Researcher: The target is a yeast prefoldin subunit 1: MSMNPEALQKLLIEMDNQLNVSRAELSMCNLQLDRVNTNLNLIHLTTKSLNKLCNTKDNEAVWQGIGKAFVKNDVNSYLKEMSQDEKEFSESKENLNKKKNYLETTLDKTLENMTQIVGNVKK

The starting nanobody, numbered sequentially like the target, is: EVQLVESGGGVVQPGGSLRLSCAASGFTLGDHFMYWYRQAAGIERELIASITRRGGTSYVDSVKGRFTISRDNSENTMYLQMNSLRAEDTGLYYCAKLISSDFSVLDQLLTGDLVWGQGTLVTVSS

Structure prediction before any mutation:
């Protein structure tokens, strides 16, 4: 069966462009996942330390890091802040993992199709 | 140094089976898209199969259903199981890897600017 070379070339170029876009988006998605995981790890370690080292029953005063400085806060308010932040980062992680799975599936499908076209049409 | 070494070729009767190996060194095989090509006498090398990093496989129509790629990441080796062999399957079989992730996948596949092994010969004859 004869092939339309112009249509085939256009299809292959579109697949190659899709690969490039998906590879860039996946790289960004992995970078965002790394940041989210780092923040979740910090939250979990800080929560563990506050529960171990502070008297939460008496709502002990603690110093909370806010970047360049520390502010005084009570331990239970700090724990509530951490719990809300954990929920937000966990939601972000879930959405990023869904996006990552979509991008990896798109990459696999595009490469599968490209292999069949390149291999089957080459004399 | 990046190297690919194919093995497992031989002489087999029509309808027979062979399993080819592609041993990789100098890189982690499971982190890359990998390809099988073959070359019959007097013909350019043809792409016949691919495997993605997540293990997704693709095959050209002439081998689909008869050939299967697999890999063993602990041995850094890719395999091509060839069943129901035909005379038309005779040729040199090569595994290949993209030279660079910075270049277009399409350009590398079309030009043959890939990292190649030396090939292993498969002969299907009665």
């Amino acid at each position: 069966m004869s092939m339309n070379p112009e249509a085939l070339q256009k299809l292959l170029i579109e697949m190659d462009n899709q690969l490039n876009v998906s590879r860039a988006e996946l790289s960004m998605c992995n970078l965002q996942l790394d940041r989210v995981n780092t923040n979740l790890n910090l939250i979990h370690l800080t929560t563990k330390s506050l529960n171990k080292l502070c008297n939460t029953k008496d709502n002990e005063a603690v110093w909370q890091g806010i970047g360049k400085a520390f502010v005084k806060n009570d331990v239970n308010s700090y724990l509530k802040e951490m719990s809300q932040d954990e929920k937000e980062f966990s939601e972000s992680k879930e959405n990023l993992n869904k996006k990552k799975n979509y991008l990896e599936t798109t990459l696999d499908k595009t490469l599968e199709n490209m292999t069949q076209i390149v291999g089957n049409v080459k004399k | 140094e990046v190297q690919l070494v194919e093995s497992g070729g031989g002489v087999v009767q029509p309808g027979g089976s062979l399993r080819l190996s592609c041993a990789a060194s100098g890189f982690t095989l499971g982190d890359h898209f990998m390809y099988w090509y073959r070359q019959a006498a007097g013909i350019e090398r043809e792409l016949i199969a691919s495997i993605t990093r997540r293990g997704g496989t693709s095959y050209v129509d002439s081998v689909k259903g008869r050939f299967t790629i697999s890999r063993d990441n602990s041995e850094n080796t890719m395999y091509l199981q060839m069943n129901s062999l035909r005379a038309e399957d005779t040729g040199l079989y090569y595994c290949a890897k993209l030279i660079s992730s910075d270049f277009s996948v399409l350009d590398q596949l079309l030009t043959g600017d890939l990292v190649w092994g030396q090939g292993t010969l498969v002969t299907v004859s009665s």

Modeller: All structures and binding effects here are computed, and none has been tested experimentally.

Researcher: Binder Ser50 hydrogen-bonds to target Thr115, and the backbone of binder Ser101 to target Arg23. Is p.Ser50Arg/p.Ser101Pro better, worse or the same as the start?

Modeller: Far worse in predicted binding, with no reliable placement on the target. Arginine may be too long for this spot, or proline may distort CDR3.

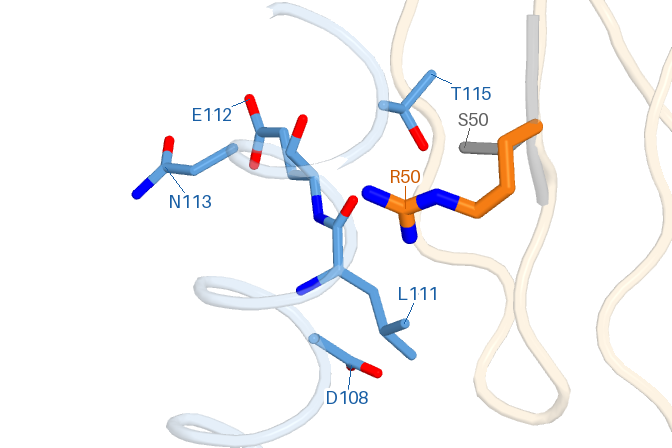
Mutation p.Ser50Arg is overlaid on the earlier pose near target Leu111, Glu112 and Thr115, with the old side chain gray, the new one orange and target residues blue. Only one of the repeated predictions is pictured each time, with dashes for its possible hydrogen bonds; the text goes by what most predictions agree on, which may be fewer bonds.

Researcher: Binder Ser104 hydrogen-bonds to target Asp16. Is p.Ser104Ile harmful or helpful to the complex?

Modeller: Harmful, the prediction says, and the binding geometry becomes uncertain. Isoleucine has no hydroxyl to offer the aspartate, which probably matters.

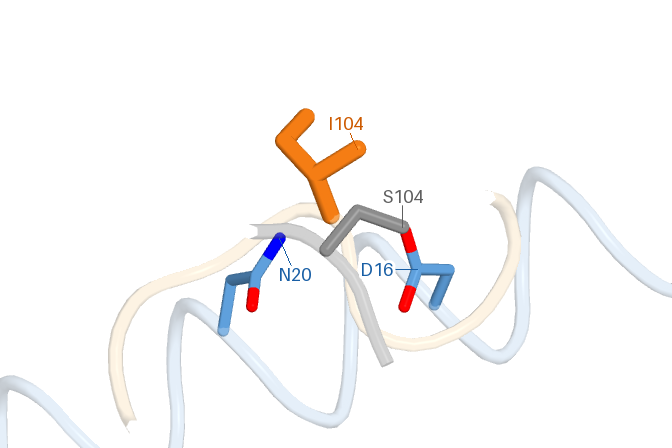
Mutation p.Ser104Ile is shown with target Asp16 and Asn20.

Researcher: Binder Arg54 forms salt bridges with target Glu104 and Asp108, while binder Leu106 nestles against target Leu12, Ile13, Asp16 and Met114. Can I order p.Arg54Asn/p.Leu106Lys without losing binding?

Modeller: No, predicted binding drops sharply, and no convincing complex emerges. Losing salt bridges and pushing a charge into a largely hydrophobic patch could both contribute.

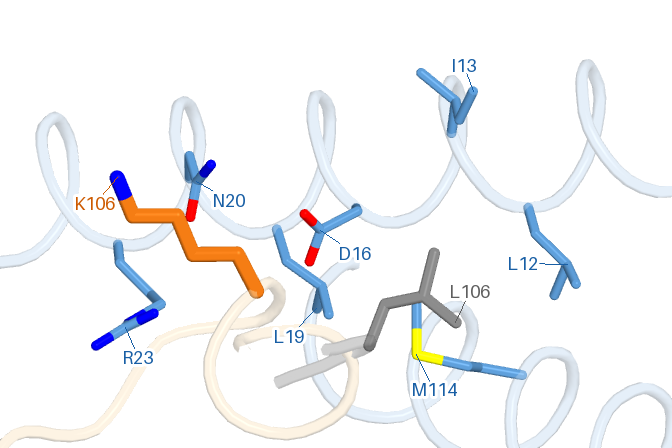
Mutation p.Leu106Lys is overlaid on the earlier pose near target Leu12, Ile13, Asp16 and Met114.

Researcher: Take binder Ser50 and Ser101 again, bonded to target Thr115 and Arg23. Is binding better after p.Ser50His/p.Ser101Glu, or not?

Modeller: Better, yes, as modelled, and this mutant becomes the running best. His50 keeps the Thr115 bond and also reaches target Leu111 and Glu112, while Glu101 keeps the backbone bond. Histidine's broader contact may explain the gain, though neither mutation is isolated.

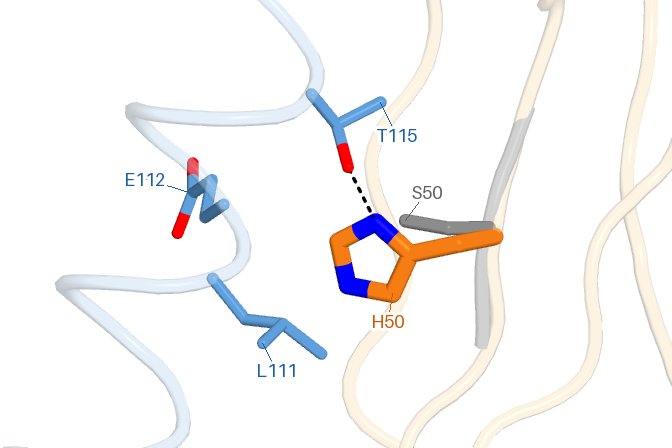
Mutation p.Ser50His is shown with target Leu111, Glu112 and Thr115.

Researcher: Binder Thr52 hydrogen-bonds to target Asp108, and binder Leu110 rests on target Val118. How does p.Thr52Asp/p.Leu110Phe compare with the running best?

Modeller: It is predicted to be worse. Phe110 adds contacts with target Val121 and Lys122, but Asp52 lies near target Glu112, and binder His50 loses its hydrogen bond. Repulsion between the acids may outweigh the added packing.

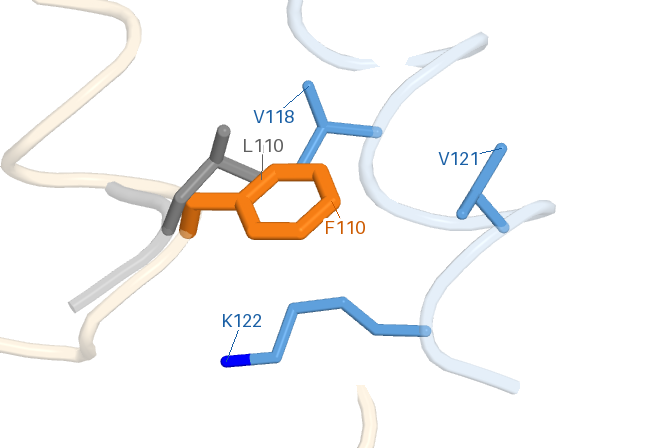
Mutation p.Leu110Phe is shown with target Val118, Val121 and Lys122.

Researcher: Binder Arg54 pairs with target Glu104, and binder Leu106 occupies the patch around target Ile13. Does p.Arg54Thr/p.Leu106Met harm or help?

Modeller: It does great harm in the prediction, leaving no dependable pose. Threonine cannot form a salt bridge, and flexible methionine may fit less snugly than leucine, but their shares are unclear.

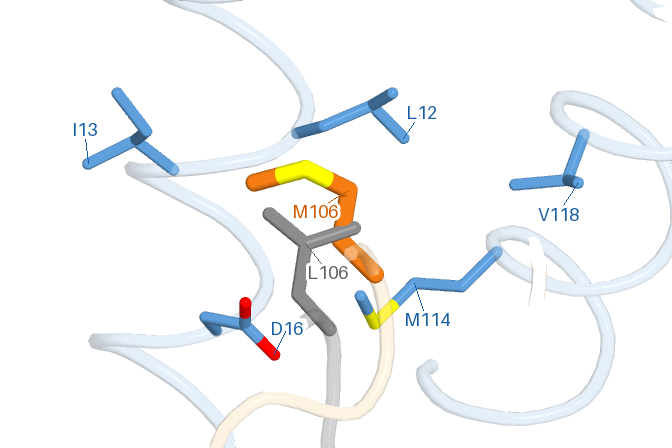
Mutation p.Leu106Met is shown with target Leu12, Ile13, Asp16 and Met114.

Researcher: Binder Tyr59 bonds through its backbone to target Gln116, and binder Phe103 grazes target Arg23. Can I order p.Tyr59Leu/p.Phe103Leu without worrying about binding?

Modeller: Yes, binding is expected to improve, and both mutations join the running best. The leucines make the same contacts as the aromatics. Elsewhere, binder Leu109 gains contact with target Met114, and binder Ser58 loses a bond to target Glu112. These shifts don't clearly explain the gain.

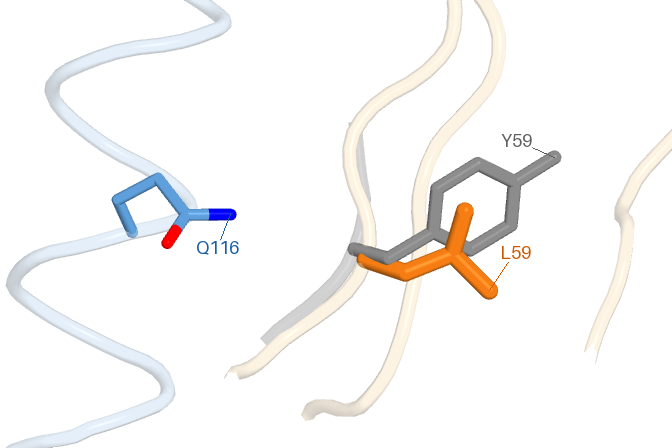
Mutation p.Tyr59Leu is shown with target Gln116.

Researcher: Binder His50 sits against target Leu111, Glu112 and Thr115, and binder Val105 against target Leu19 and Met114. Is binding better after p.His50Asp/p.Val105Arg?

Modeller: No, it is computed to be much worse, with no trustworthy placement. Aspartate may repel Glu112, and arginine probably suits valine's hydrophobic surroundings poorly.

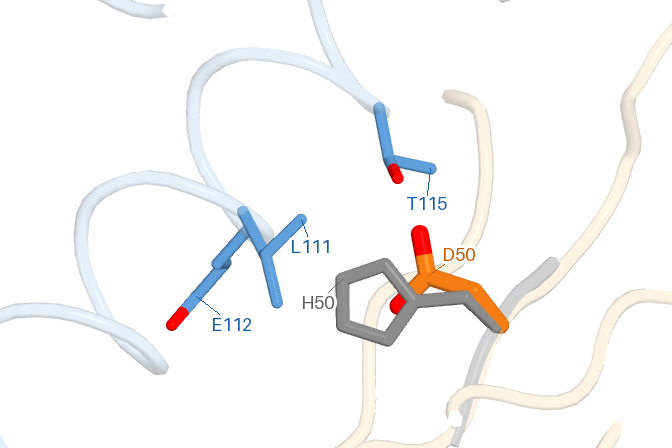
Mutation p.His50Asp is overlaid on the earlier pose near target Leu111, Glu112 and Thr115.

Researcher: Binder Arg54 hydrogen-bonds to target Asn101 and Thr105 and lies along Glu104. Is p.Arg54Asn alone better, worse or the same?

Modeller: Worse, by prediction. Asn54 bonds to target Asp108 instead, and seems too short to reach arginine's partners. The larger loss with p.Arg54Asn/p.Leu106Lys suggests that lysine does its own damage, although the backgrounds differ.

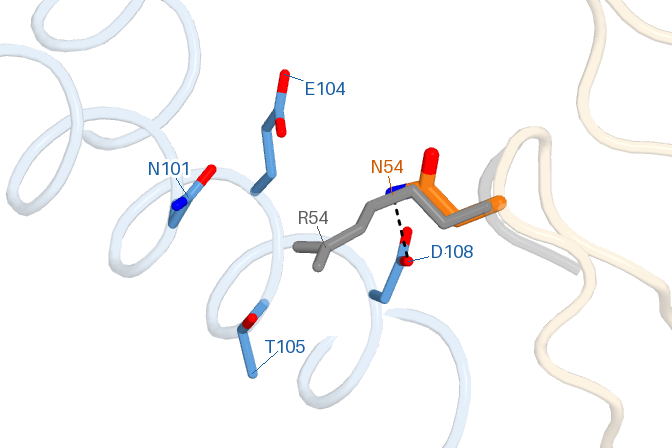
Mutation p.Arg54Asn is shown with target Asn101, Glu104, Thr105 and Asp108.

Researcher: Binder Ser58 touches target Glu112 and Thr115 and hydrogen-bonds to Gln116. Is p.Ser58Gly harmful or helpful?

Modeller: Harmful to modelled binding. Gly58 only brushes Glu112 and Gln116, and binder Arg54, Val60 and Leu109 lose contacts too. The serine side chain probably helps seat CDR2 on this helix.

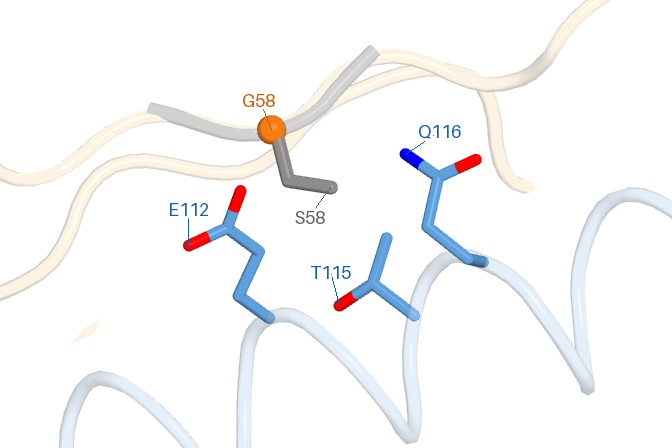
Mutation p.Ser58Gly is shown with target Glu112, Thr115 and Gln116.

Researcher: Binder Thr52 bonds to target Asp108, and binder Arg54 to target Asn101 and Thr105. Can I order p.Thr52Ser/p.Arg54Tyr without sacrificing binding?

Modeller: Yes, predicted binding holds about steady, though the running best stays unchanged. Ser52 retains the Asp108 bond, and Tyr54 lies against target Leu26, Glu104, Leu107 and Asp108. The ring's packing may compensate for arginine's lost hydrogen bonds.

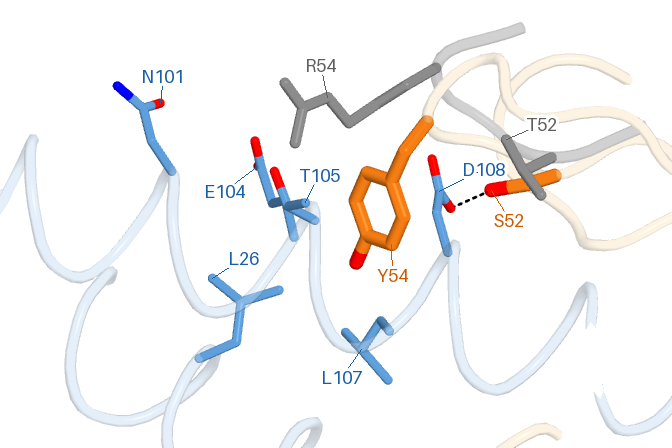
Mutations p.Thr52Ser/p.Arg54Tyr are shown with target Leu26, Glu104, Leu107 and Asp108.

Researcher: Binder Leu106 contacts target Leu12, Ile13, Asp16 and Met114. Is binding better after p.Leu106Phe, or not?

Modeller: No, it is predicted to be worse. Phe106 reaches target Val118 but gives up packing against Ile13 and Asp16, while binder Leu110 loses Val118. Shape appears to matter here as well as hydrophobicity.

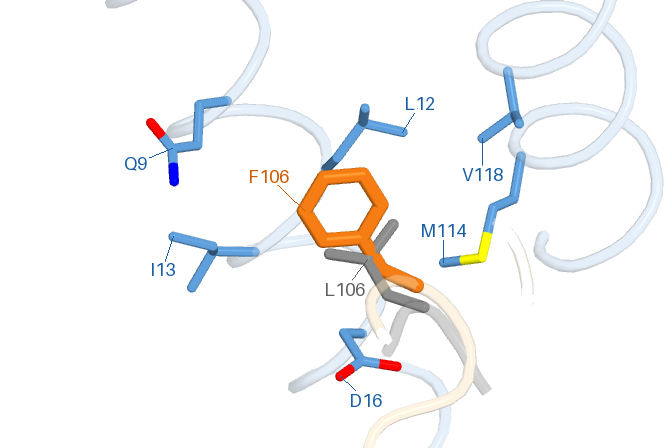
Mutation p.Leu106Phe is shown with target Leu12, Ile13, Met114 and Val118.

Researcher: Binder Phe33 leans on target Leu107 and Leu111, and binder Thr52 bonds to target Asp108. Is p.Phe33Trp/p.Thr52Tyr better, worse or the same as the running best?

Modeller: Far worse in the prediction, with no well-defined complex. Enlarging both side chains may crowd the target helix.

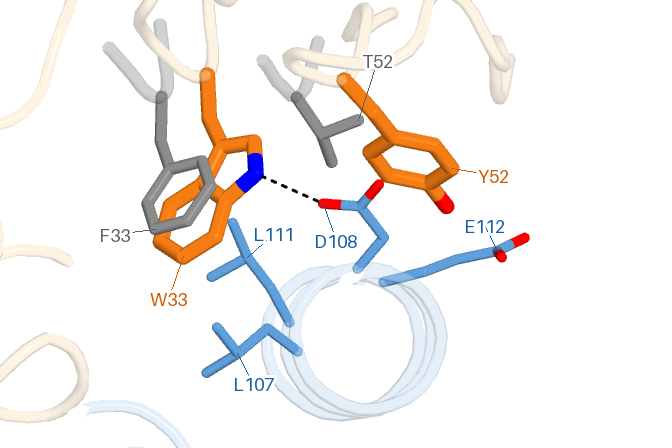
Mutations p.Phe33Trp/p.Thr52Tyr are shown with target Leu107, Asp108, Leu111 and Glu112.

Researcher: With binder Phe33 against those same target leucines, is p.Phe33Val harmful or helpful?

Modeller: Helpful, as computed, and it is carried into the running best. Val33 only skims target Leu111, so the contacts don't explain the gain. A smaller residue might let its neighbours settle more comfortably.

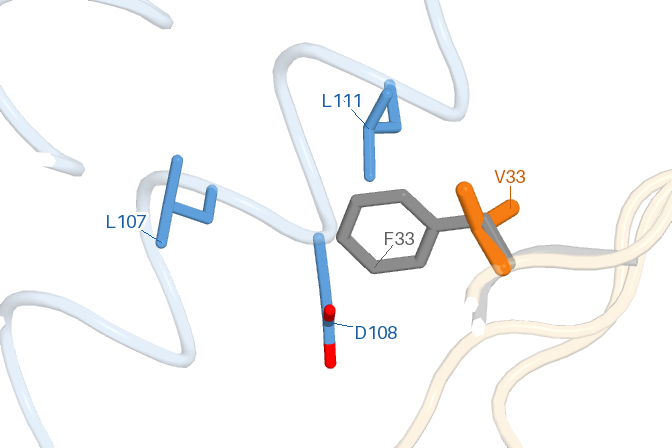
Mutation p.Phe33Val is shown with target Leu107, Asp108 and Leu111.

Researcher: Binder Val105 touches target Leu19 and shares target Met114 with binder Leu109. Can I order p.Val105Leu/p.Leu109Ile without risking binding?

Modeller: No, expected binding falls steeply, and the nanobody finds no convincing position. Both mutations preserve hydrophobicity, so the extra length or shifted branching may disrupt a close fit.

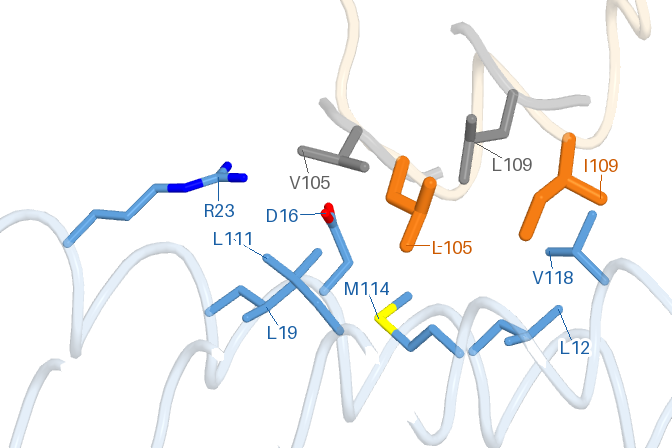
Mutations p.Val105Leu/p.Leu109Ile are shown with target Asp16, Leu19 and Met114.

Researcher: Binder Arg54 now forms salt bridges with target Glu104 and Asp108, and binder Ser58 bonds to target Gln116. Is binding better after p.Arg54Ser/p.Ser58Arg?

Modeller: No, it is modelled as far worse. Arg58 gains a salt bridge to target Glu112, but Ser54 manages only a hydrogen bond to Asp108, and binder Leu59 loses its bond to Gln116. The new charge pair apparently cannot repay those losses.

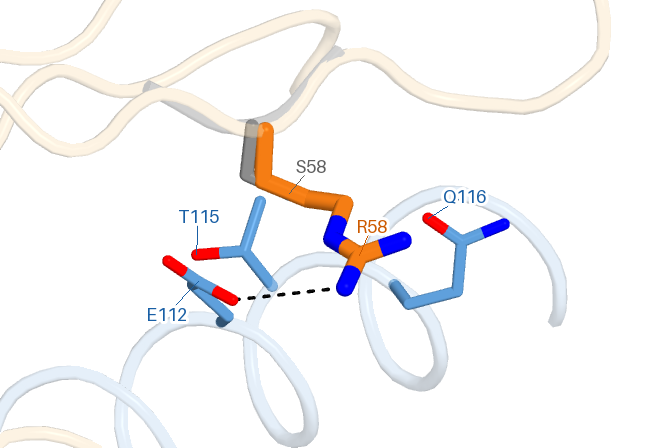
Mutation p.Ser58Arg is shown with target Glu112, Thr115 and Gln116.

Researcher: Binder Ser104 still hydrogen-bonds to target Asp16. Is p.Ser104Ala better, worse or the same?

Modeller: Worse in predicted binding. Ala104 hardly reaches Asp16, and binder Leu106 and Leu109 lose some packing, although binder Glu101 gains a salt bridge to target Arg23. Since both alanine and isoleucine fall short, the missing hydroxyl is the likely cause.

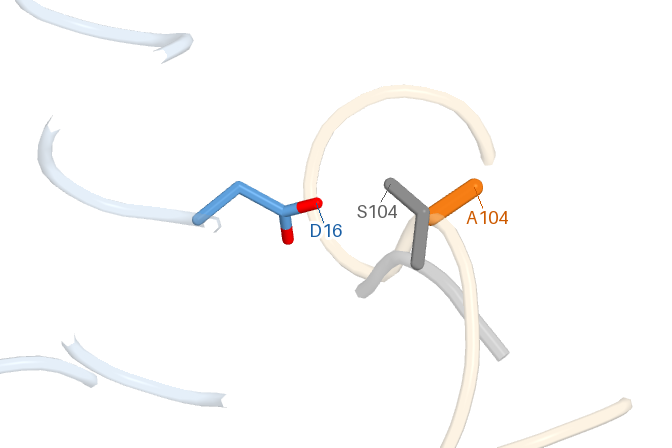
Mutation p.Ser104Ala is shown with target Asp16.

Researcher: Which design ranks best overall?

Modeller: The mutant p.Phe33Val/p.Ser50His/p.Tyr59Leu/p.Ser101Glu/p.Phe103Leu. It is predicted to bind far better than the start, with moderate confidence in its interface. Its sequence is: EVQLVESGGGVVQPGGSLRLSCAASGFTLGDHVMYWYRQAAGIERELIAHITRRGGTSLVDSVKGRFTISRDNSENTMYLQMNSLRAEDTGLYYCAKLISEDLSVLDQLLTGDLVWGQGTLVTVSS

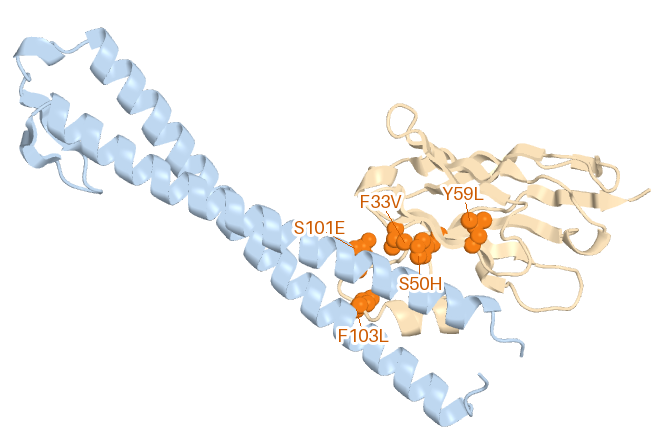
The final complex shows the target in pale blue and the binder in pale orange, with side chains that differ from the start as orange spheres.

Researcher: What does this target want from a binder?

Modeller: The predictions favor closely fitted aliphatic side chains in CDR3. Binder Val105, Leu106, Leu109 and Leu110 cover the helical surface formed by target Leu12, Ile13, Leu19, Met114 and Val118, with the hydroxyl of binder Ser104 alongside for target Asp16.

Along the target helix from Asn101 to Gln116, they favor a more polar CDR2: histidine at binder position 50, a small hydroxyl-bearing residue at 52, serine at 58, and a long reach at 54, from arginine or, alongside Ser52, tyrosine. Valine is preferred to phenylalanine at binder position 33. Framework Leu47, Val60 and Asp61 extend the binder's footprint toward target Asn120, though no mutant probes them.

The predictions argue against short side chains at binder position 54, losing the hydroxyl at 58 or 104, and phenylalanine at 106. Less certainly, because the evidence comes from paired mutations, they disfavor acids near target Glu112, large aromatics at binder positions 33 and 52 together, and added charge or reshaping in the hydrophobic cluster of CDR3.